The target is RelE from Hyphomicrobiales, the toxin of a toxin-antitoxin addiction module. The site lies along one helix and the strands and loops beside it.

Target sequence: MRVVRLKPYLRAMARMGLDDAAMRAIELDLAAAPEAHPVMKGLRGVRKARFALPGRGKSGGGRVIYFVAVRSAIYMMTAYPKNEADDLSPKQRKAVLAAIENLKKSES

The binder is a nanobody, numbered sequentially along its chain, with three binding loops, CDR1 to CDR3.

Starting sequence: EVQLVESGGGLVQAGGSLRLFCAASGFTFSSYYMAWLRQAPGKRREWVALINSKGLAMYADSVKDRFTISRDNAKNTVSLQMNSLKPEDTAIYFCARQDNYRFDLWGQGTQVTVSS

Predicted starting complex, target first:
């Protein structure tokens, strides 16, 4: 199973102070059950998973937004902290839709 | 006392194999993610492999299909089987504990030298 990190994901994780080691741990947990997390409405199969940072209290985690491709690749699309949003903004949703269109063309 | 102790390093010819061991003590080993990292002369320390508490593993591209990380929660050990070694694999190899997505405990390292 292959993990691909898109630029918005890298920028979001950096803003949250999460480095390569943190990202690998989150990605490893997703790889254990990539289709166990809810599909987001209207985002063409994109999923949202929660992650927590042990020892940072209840609000010390966030969400990762990702897509599972048919060839067992996981695309990490973006992320956000738990306390900033309940869901993606309209601008974020538009960017995710554009990215998923490009990914589906490449994966065909 | 809380510590990690690496062993199993040494000199090996290219194409050969080595198995590294890391013994953990002083903490609840089975609850933690464990990693191997390495640092070659003049280079930054780089991640090699990560294993979660349930034994699922992830590898750096440069070692995928040649190295295997495993853990024994009953013996509080993590190991790294290194096959098809190349001179580029020459480095000090460190065992590390990951907590809260950070490496907060390190061993002293064990030297691996791969001769051509």
């Amino acid at each position: 199973m292959r993990v691909v990190r898109l630029k918005p994901y890298l920028r979001a994780m950096a803003r949250m102070g999460l480095d390569d080691a943190a990202m690998r741990a989150i990605e490893l947990d997703l790889a254990a059950a990539p289709e166990a997390h809810p599909v987001m409405k209207g985002l063409r199969g994109v999923r949202k998973a929660r992650f927590a940072l042990p020892g940072r209290g209840k609000s010390g985690g966030g969400r990762v937004i990702y897509f599972v491709a048919v060839r067992s690749a996981i695309y990490m699309m973006t992320a956000y902290p738990k306390n900033e949003a309940d869901d993606l903004s309209p601008k974020q949703r538009k960017a995710v839709l554009a990215a998923i269109e490009n990914l589906k063309k490449s994966e065909s | 006392e809380v510590q990690l102790v690496e062993s199993g390093g040494g000199l090996v010819q290219a194409g050969g194999s080595l198995r590294l061991f890391c013994a953990a003590s002083g903490f609840t080993f089975s609850s933690y993610y464990m990693a191997w990292l390495r640092q070659a002369p003049g280079k930054r320390r780089e991640w090699v492999a990560l294993i979660n508490s349930k034994g699922l593993a992830m590898y750096a591209d440069s070692v995928k299909d040649r190295f295997t990380i495993s853990r024994d929660n009953a013996k509080n050990t993590v190991s790294l089987q290194m096959n098809s070694l190349k001179p580029e694999d020459t480095a000090i190899y460190f065992c590390a504990r990951q907590d809260n997505y950070r490496f907060d405990l390190w061993g002293q390292g064990t030297q691996v030298t791969v001769s051509s």

Nothing here has been made or tested, so structures and outcomes alike are computed. Each step makes one or two swaps in the reference, the best binder so far. The first reference is the starting design, which has no reliable pose on the target.

Does predicted binding survive the swap of arginine 102 to proline, in CDR3, intact?

Result: No, it weakens. Proline removes a positive charge and restricts the backbone, but neither design docks convincingly, so the cause is unclear.

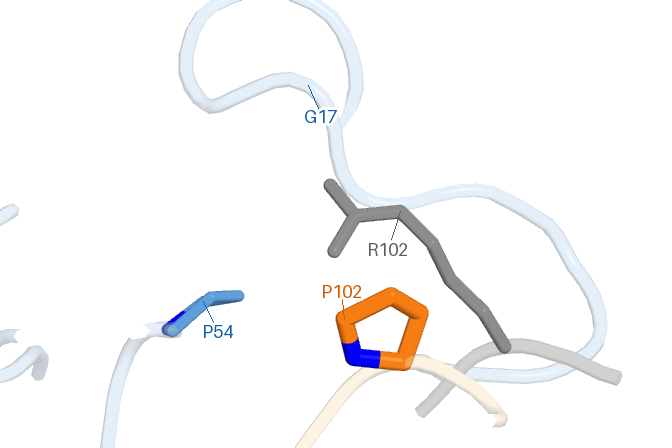
Arginine 102 to proline near target Gly17 and Pro54, with the old side chain gray, the new one orange and target residues blue. Only one of the repeated predictions is pictured each time, with dashes for its possible hydrogen bonds; the text goes by what most predictions agree on, which may be fewer bonds.

Where does modelled binding stand after two CDR2 swaps, leucine 50 to phenylalanine and leucine 56 to histidine?

Result: Behind the reference. Two branched side chains become rings, and the binder still finds no settled position. The loss cannot be assigned to either swap.

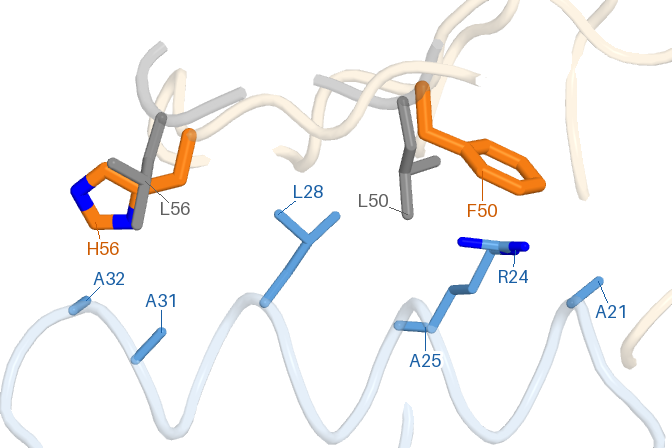
Leucine 50 to phenylalanine and leucine 56 to histidine, with target Arg24, Leu28 and Ala32.

Is binding predicted to be tighter or looser after glutamine 98 to glutamate, in CDR3?

Result: Looser. The side chain keeps its size and gains a negative charge. That charge may be unwelcome, though there is no dependable pose to show why.

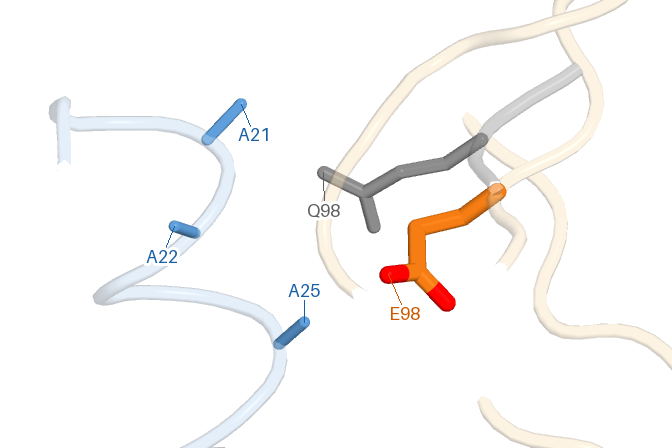
Glutamine 98 to glutamate, with target Ala21, Ala22 and Ala25.

Is weaker binding expected with tyrosine 33 to tryptophan in CDR1 and phenylalanine 103 to threonine in CDR3?

Result: Yes, weaker binding is predicted. One aromatic side chain grows and another gives way to a small polar one. The placement remains uncertain, so contacts offer no explanation.

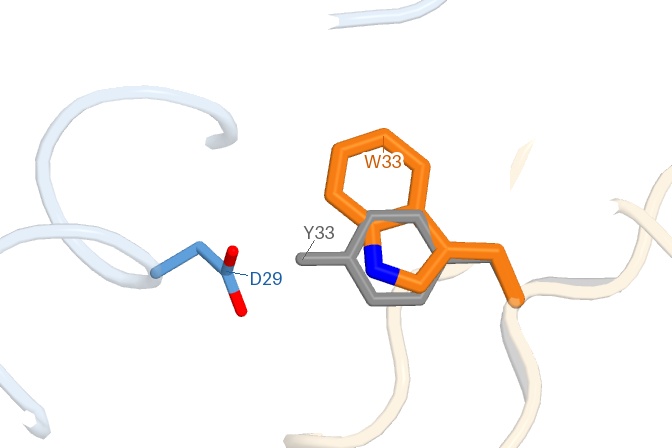
Tyrosine 33 to tryptophan beside target Asp29, with the old binder laid onto the new pose.

Is the nanobody predicted to be a worse binder after leucine 56 to phenylalanine, in CDR2?

Result: No, it is predicted to bind far better. A defined pose appears, with the binder's Phe56 resting against target Ala32. Alanine's small side chain leaves room for a broad, flat ring, which plausibly helps anchor the loop. This variant becomes the reference.

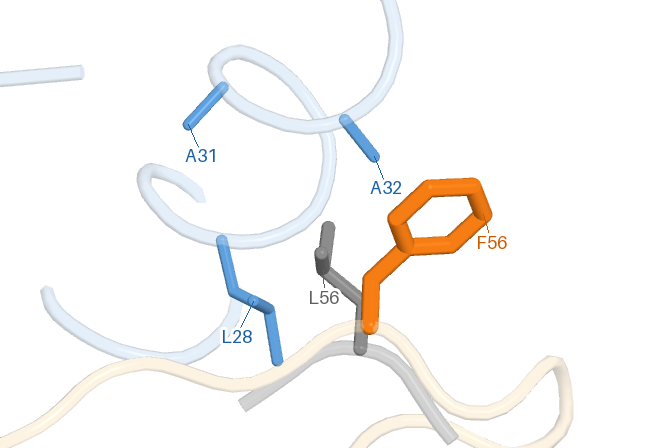
Leucine 56 to phenylalanine, with target Leu28, Ala31 and Ala32.

Does a variant with glutamine 98 to methionine and tyrosine 101 to arginine, both in CDR3, outperform the reference at predicted binding?

Result: Yes, it outperforms. The binder's Gln98 makes a hydrogen bond to the backbone of target Ala21, whereas Met98 lies against Ala21 and Ala25, a nonpolar patch that should suit it. The binder's Arg101 keeps tyrosine's contacts with target Ala22, Ala25, Ile26 and Phe51, along with a hydrogen bond to the Ala52 backbone. It gives up target Pro54 but adds a bond between its own backbone and that of Ala22.

Elsewhere, the binder's Tyr33 and Leu50 leave target Ala25, Tyr33 and Phe56 reach target Leu28, and Phe56 also meets Ala31. The two swaps share the credit, and both enter the reference.

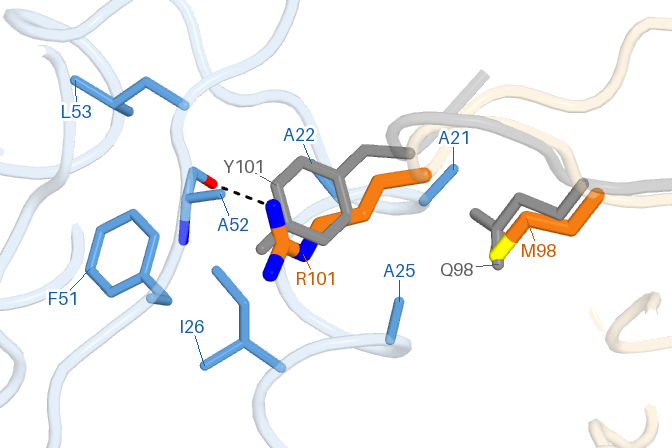
Tyrosine 101 to arginine and glutamine 98 to methionine, with target Ala21, Ala22, Ala25, Ile26, Phe51 and Ala52.

Does modelled binding come through methionine 58 to asparagine in CDR2 and arginine 101 to phenylalanine in CDR3 intact?

Result: No, it weakens sharply. The binder's Met58 spans target Arg24, Glu27 and Leu28, while the shorter Asn58 lies against only Leu28 and bonds to the Arg24 backbone. Its Phe101 preserves the packing but loses the hydrogen bonds to target Ala22 and Ala52. The binder's Phe56 also slips off target Leu28 and Ala31. A new bond from binder Asn52 to target Asp29 evidently cannot compensate, and either swap could be responsible.

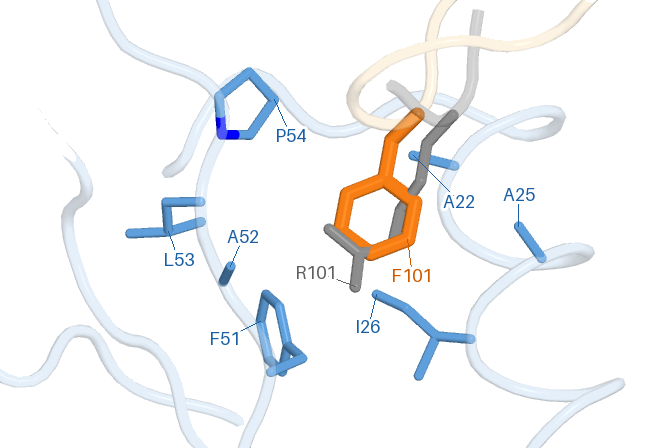
Arginine 101 to phenylalanine, with target Ala22, Ala25, Ile26, Phe51 and Ala52.

Where does predicted binding stand with tyrosine 33 to serine in CDR1 and arginine 102 to glutamate in CDR3?

Result: Far behind the reference, and the pose becomes unreliable. The binder's Tyr33 presses on target Leu28 and Asp29 and hydrogen-bonds to Asp29, a reach that serine probably lacks. Its Arg102 only grazes target Pro54, but the charge reversal could also contribute.

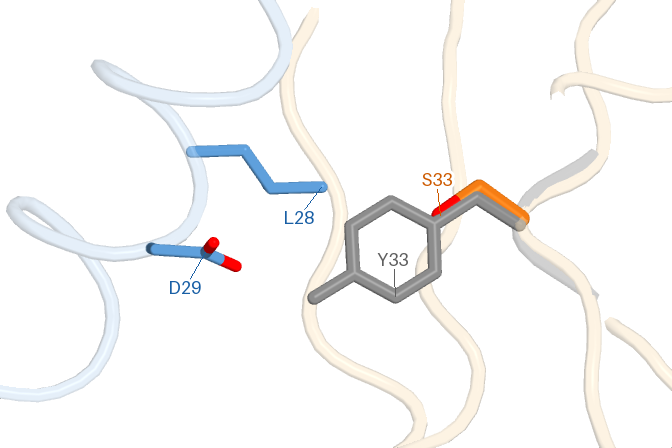
Tyrosine 33 to serine near target Leu28 and Asp29, with the variant laid onto the earlier pose.

Is modelled binding tighter or looser after methionine 98 to leucine and arginine 102 to isoleucine, both in CDR3?

Result: Much looser, with no trustworthy pose. Branched leucine may fit target Ala21 and Ala25 less easily than flexible methionine. However, all three variants that replace the binder's Arg102 have fallen behind, so it may matter more than its faint contact suggests.

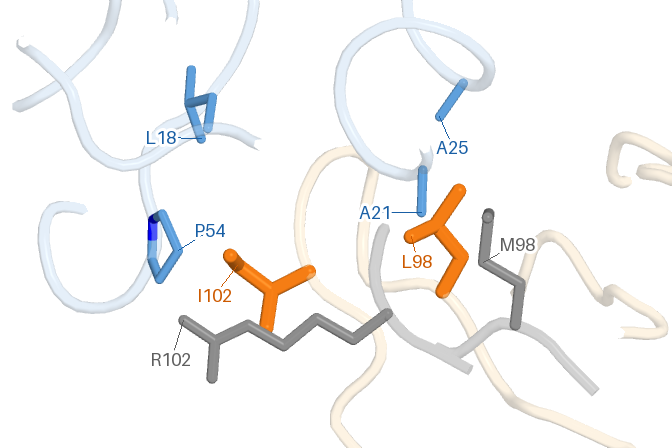
Methionine 98 to leucine and arginine 102 to isoleucine, with target Leu18, Ala21, Ala25 and Pro54.

Is weaker binding expected from phenylalanine 56 to tyrosine, in CDR2?

Result: No, comparable binding is predicted. Both rings cover target Leu28, Ala31 and Ala32. Tyrosine adds a hydrogen bond to the Ala31 backbone, while the binder's Arg101 loses its backbone bond to target Ala22. The ring seems to matter more than the hydroxyl, and the reference keeps Phe56.

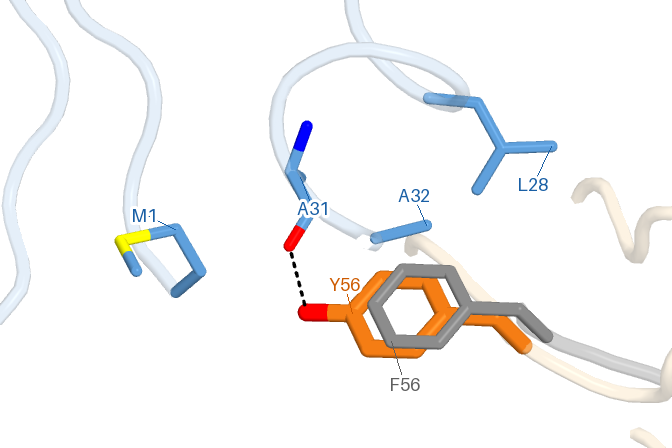
Phenylalanine 56 to tyrosine, with target Leu28, Ala31 and Ala32.

Is the binder predicted to be worse after tyrosine 33 to leucine, in CDR1?

Result: Yes, it is predicted to bind far worse. Leucine touches target Ala25 in place of Leu28 and Asp29, and has no hydroxyl to offer the aspartate. The binder's Leu50, Phe56 and Arg101 each lose an interaction too, although its framework residue Trp47 gains a bond to target Asp20. This lone swap suggests that Tyr33 helps position the whole interface.

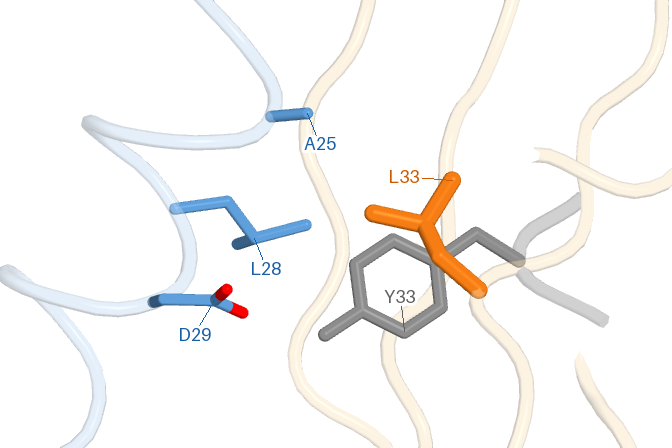
Tyrosine 33 to leucine, with target Ala25, Leu28 and Asp29.

Does leucine 50 to tyrosine, in CDR2, outperform the reference in modelled binding?

Result: No, it underperforms by a wide margin. The binder's Leu50 sits against target Arg24 and Leu28, and with tyrosine there the binder has no clear placement. A ring is probably too bulky, which would also fit the earlier pair containing phenylalanine at this position.

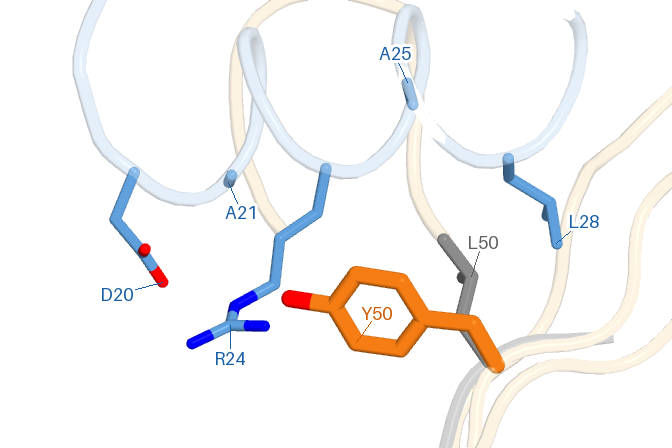
Leucine 50 to tyrosine, with target Ala21, Arg24, Ala25 and Leu28.

Does predicted binding survive tyrosine 33 to methionine in CDR1 and phenylalanine 56 to leucine in CDR2 intact?

Result: No, it weakens greatly. The binder's Met33 reaches target Ala25 and Leu28 but not Asp29. Its Arg101 loses target Ala25, Phe51 and the Ala22 backbone bond, while its Trp47 picks up target Asp20 and Ala21. The binder's Leu56 touches the same residues as phenylalanine. That points toward position 33, but phenylalanine's earlier gain over leucine suggests both swaps may cost something.

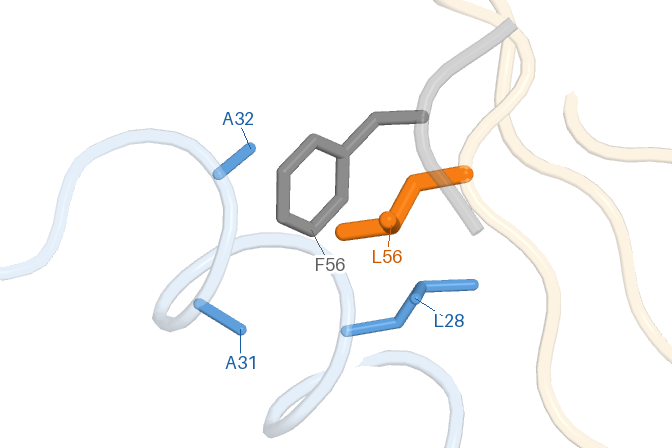
Phenylalanine 56 to leucine, with target Leu28, Ala31 and Ala32.

Where does modelled binding stand after serine 53 to threonine in CDR2 and phenylalanine 103 to tryptophan in CDR3?

Result: Ahead of the reference. Neither residue at binder position 53 makes lasting contact with the target, and both rings at 103 rest on target Ala21. Tryptophan may cover that alanine more fully, or threonine may steady its loop, but the unchanged contacts do not decide the matter. Both swaps are carried forward.

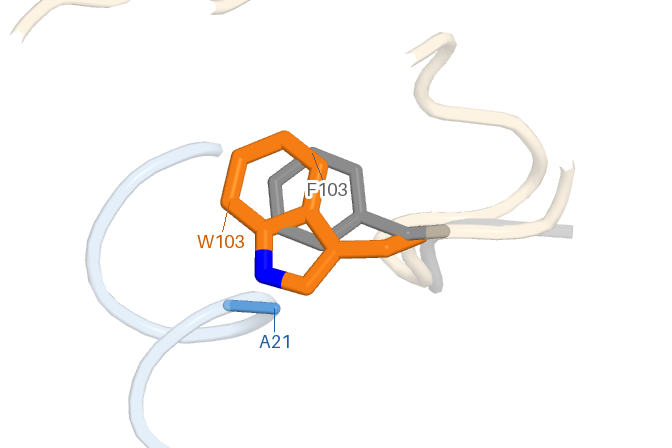
Phenylalanine 103 to tryptophan, with target Ala21.

Is binding expected to be tighter or looser after lysine 54 to alanine in CDR2 and aspartate 99 to asparagine in CDR3?

Result: Neither, really. These positions have no steady hold on the target before or after, which may explain why losing both charges matters little. The reference stays as it is.

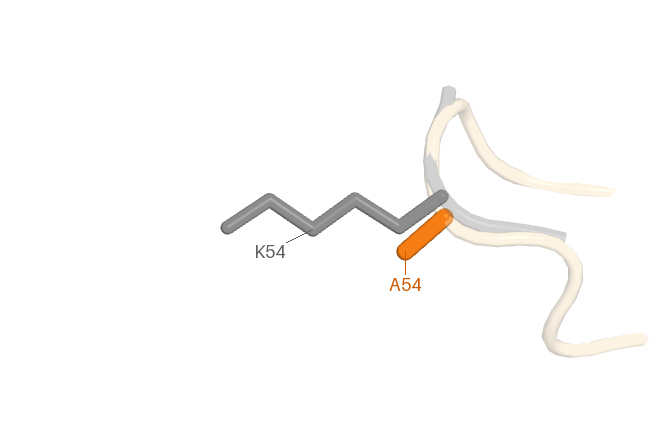
Lysine 54 to alanine, with no target residue close enough to draw.

Is weaker binding expected from tyrosine 33 to tryptophan alone, in CDR1?

Result: Yes, much weaker binding is predicted, and the pose is no longer dependable. Tryptophan is aromatic and can donate a hydrogen bond, but it is larger and holds its donor elsewhere. Taken with serine, leucine and methionine, it suggests that target Leu28 and Asp29 call for tyrosine's particular shape and hydroxyl.

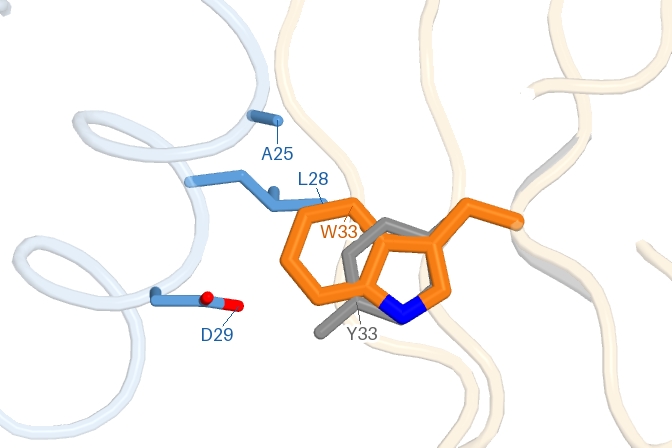
Tyrosine 33 to tryptophan near target Ala25, Leu28 and Asp29, with the variant laid onto the earlier pose.

Is the nanobody predicted to be a worse binder after asparagine 52 to leucine and methionine 58 to tyrosine, both in CDR2?

Result: Yes, it is predicted to bind far worse, and it no longer docks convincingly. The binder's Asn52 merely brushes target Leu28 and Ala32, while its Met58 stretches across target Arg24, Glu27 and Leu28. A rigid ring may fit that surface poorly, though the leucine could also be at fault.

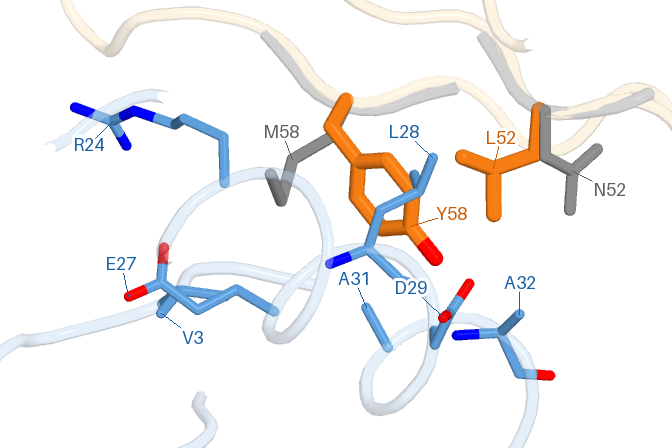
Methionine 58 to tyrosine and asparagine 52 to leucine near target Arg24, Glu27, Leu28 and Ala32, with the variant laid onto the earlier pose.

The best design overall is the last reference, which carries Thr53, Phe56, Met98, Arg101 and Trp103. It is predicted to bind far better than the start, with moderate confidence in its interface.

Final sequence: EVQLVESGGGLVQAGGSLRLFCAASGFTFSSYYMAWLRQAPGKRREWVALINTKGFAMYADSVKDRFTISRDNAKNTVSLQMNSLKPEDTAIYFCARMDNRRWDLWGQGTQVTVSS

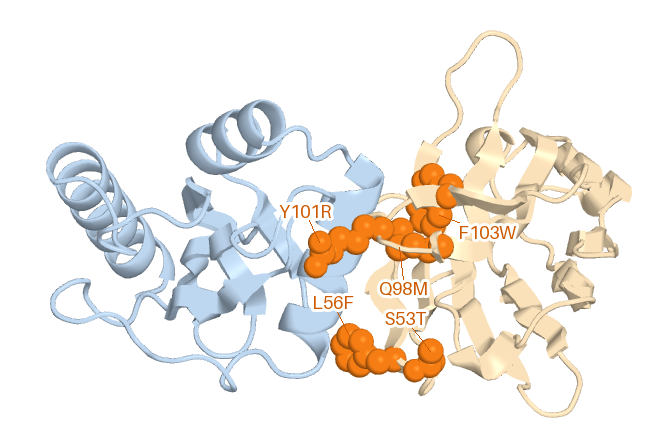
The whole final complex, with the target pale blue, the binder pale orange and side chains that differ from the start as orange spheres.

The predictions favor a binder that covers the alanine-rich helix face from target Ala21 to Ala32, with hydrogen bonds to target Asp29 and the Ala52 backbone. The firmest preferences are tyrosine at binder position 33, against target Leu28 and Asp29, and phenylalanine or tyrosine at 56, over target Leu28, Ala31 and Ala32. Binder Trp47, Leu50 and Met58 lie along target Arg24, and the latter two also meet Leu28.

With less certainty, since the evidence comes from paired swaps, the predictions favor flexible methionine at binder positions 58 and 98, tryptophan at 103 over target Ala21, and arginine at 101, which combines packing near target Ile26 and Phe51 with hydrogen bonding. They argue against replacing the binder's Tyr33 or putting a ring at 50 and, more tentatively, against glutamate at 98 or the loss of Arg102.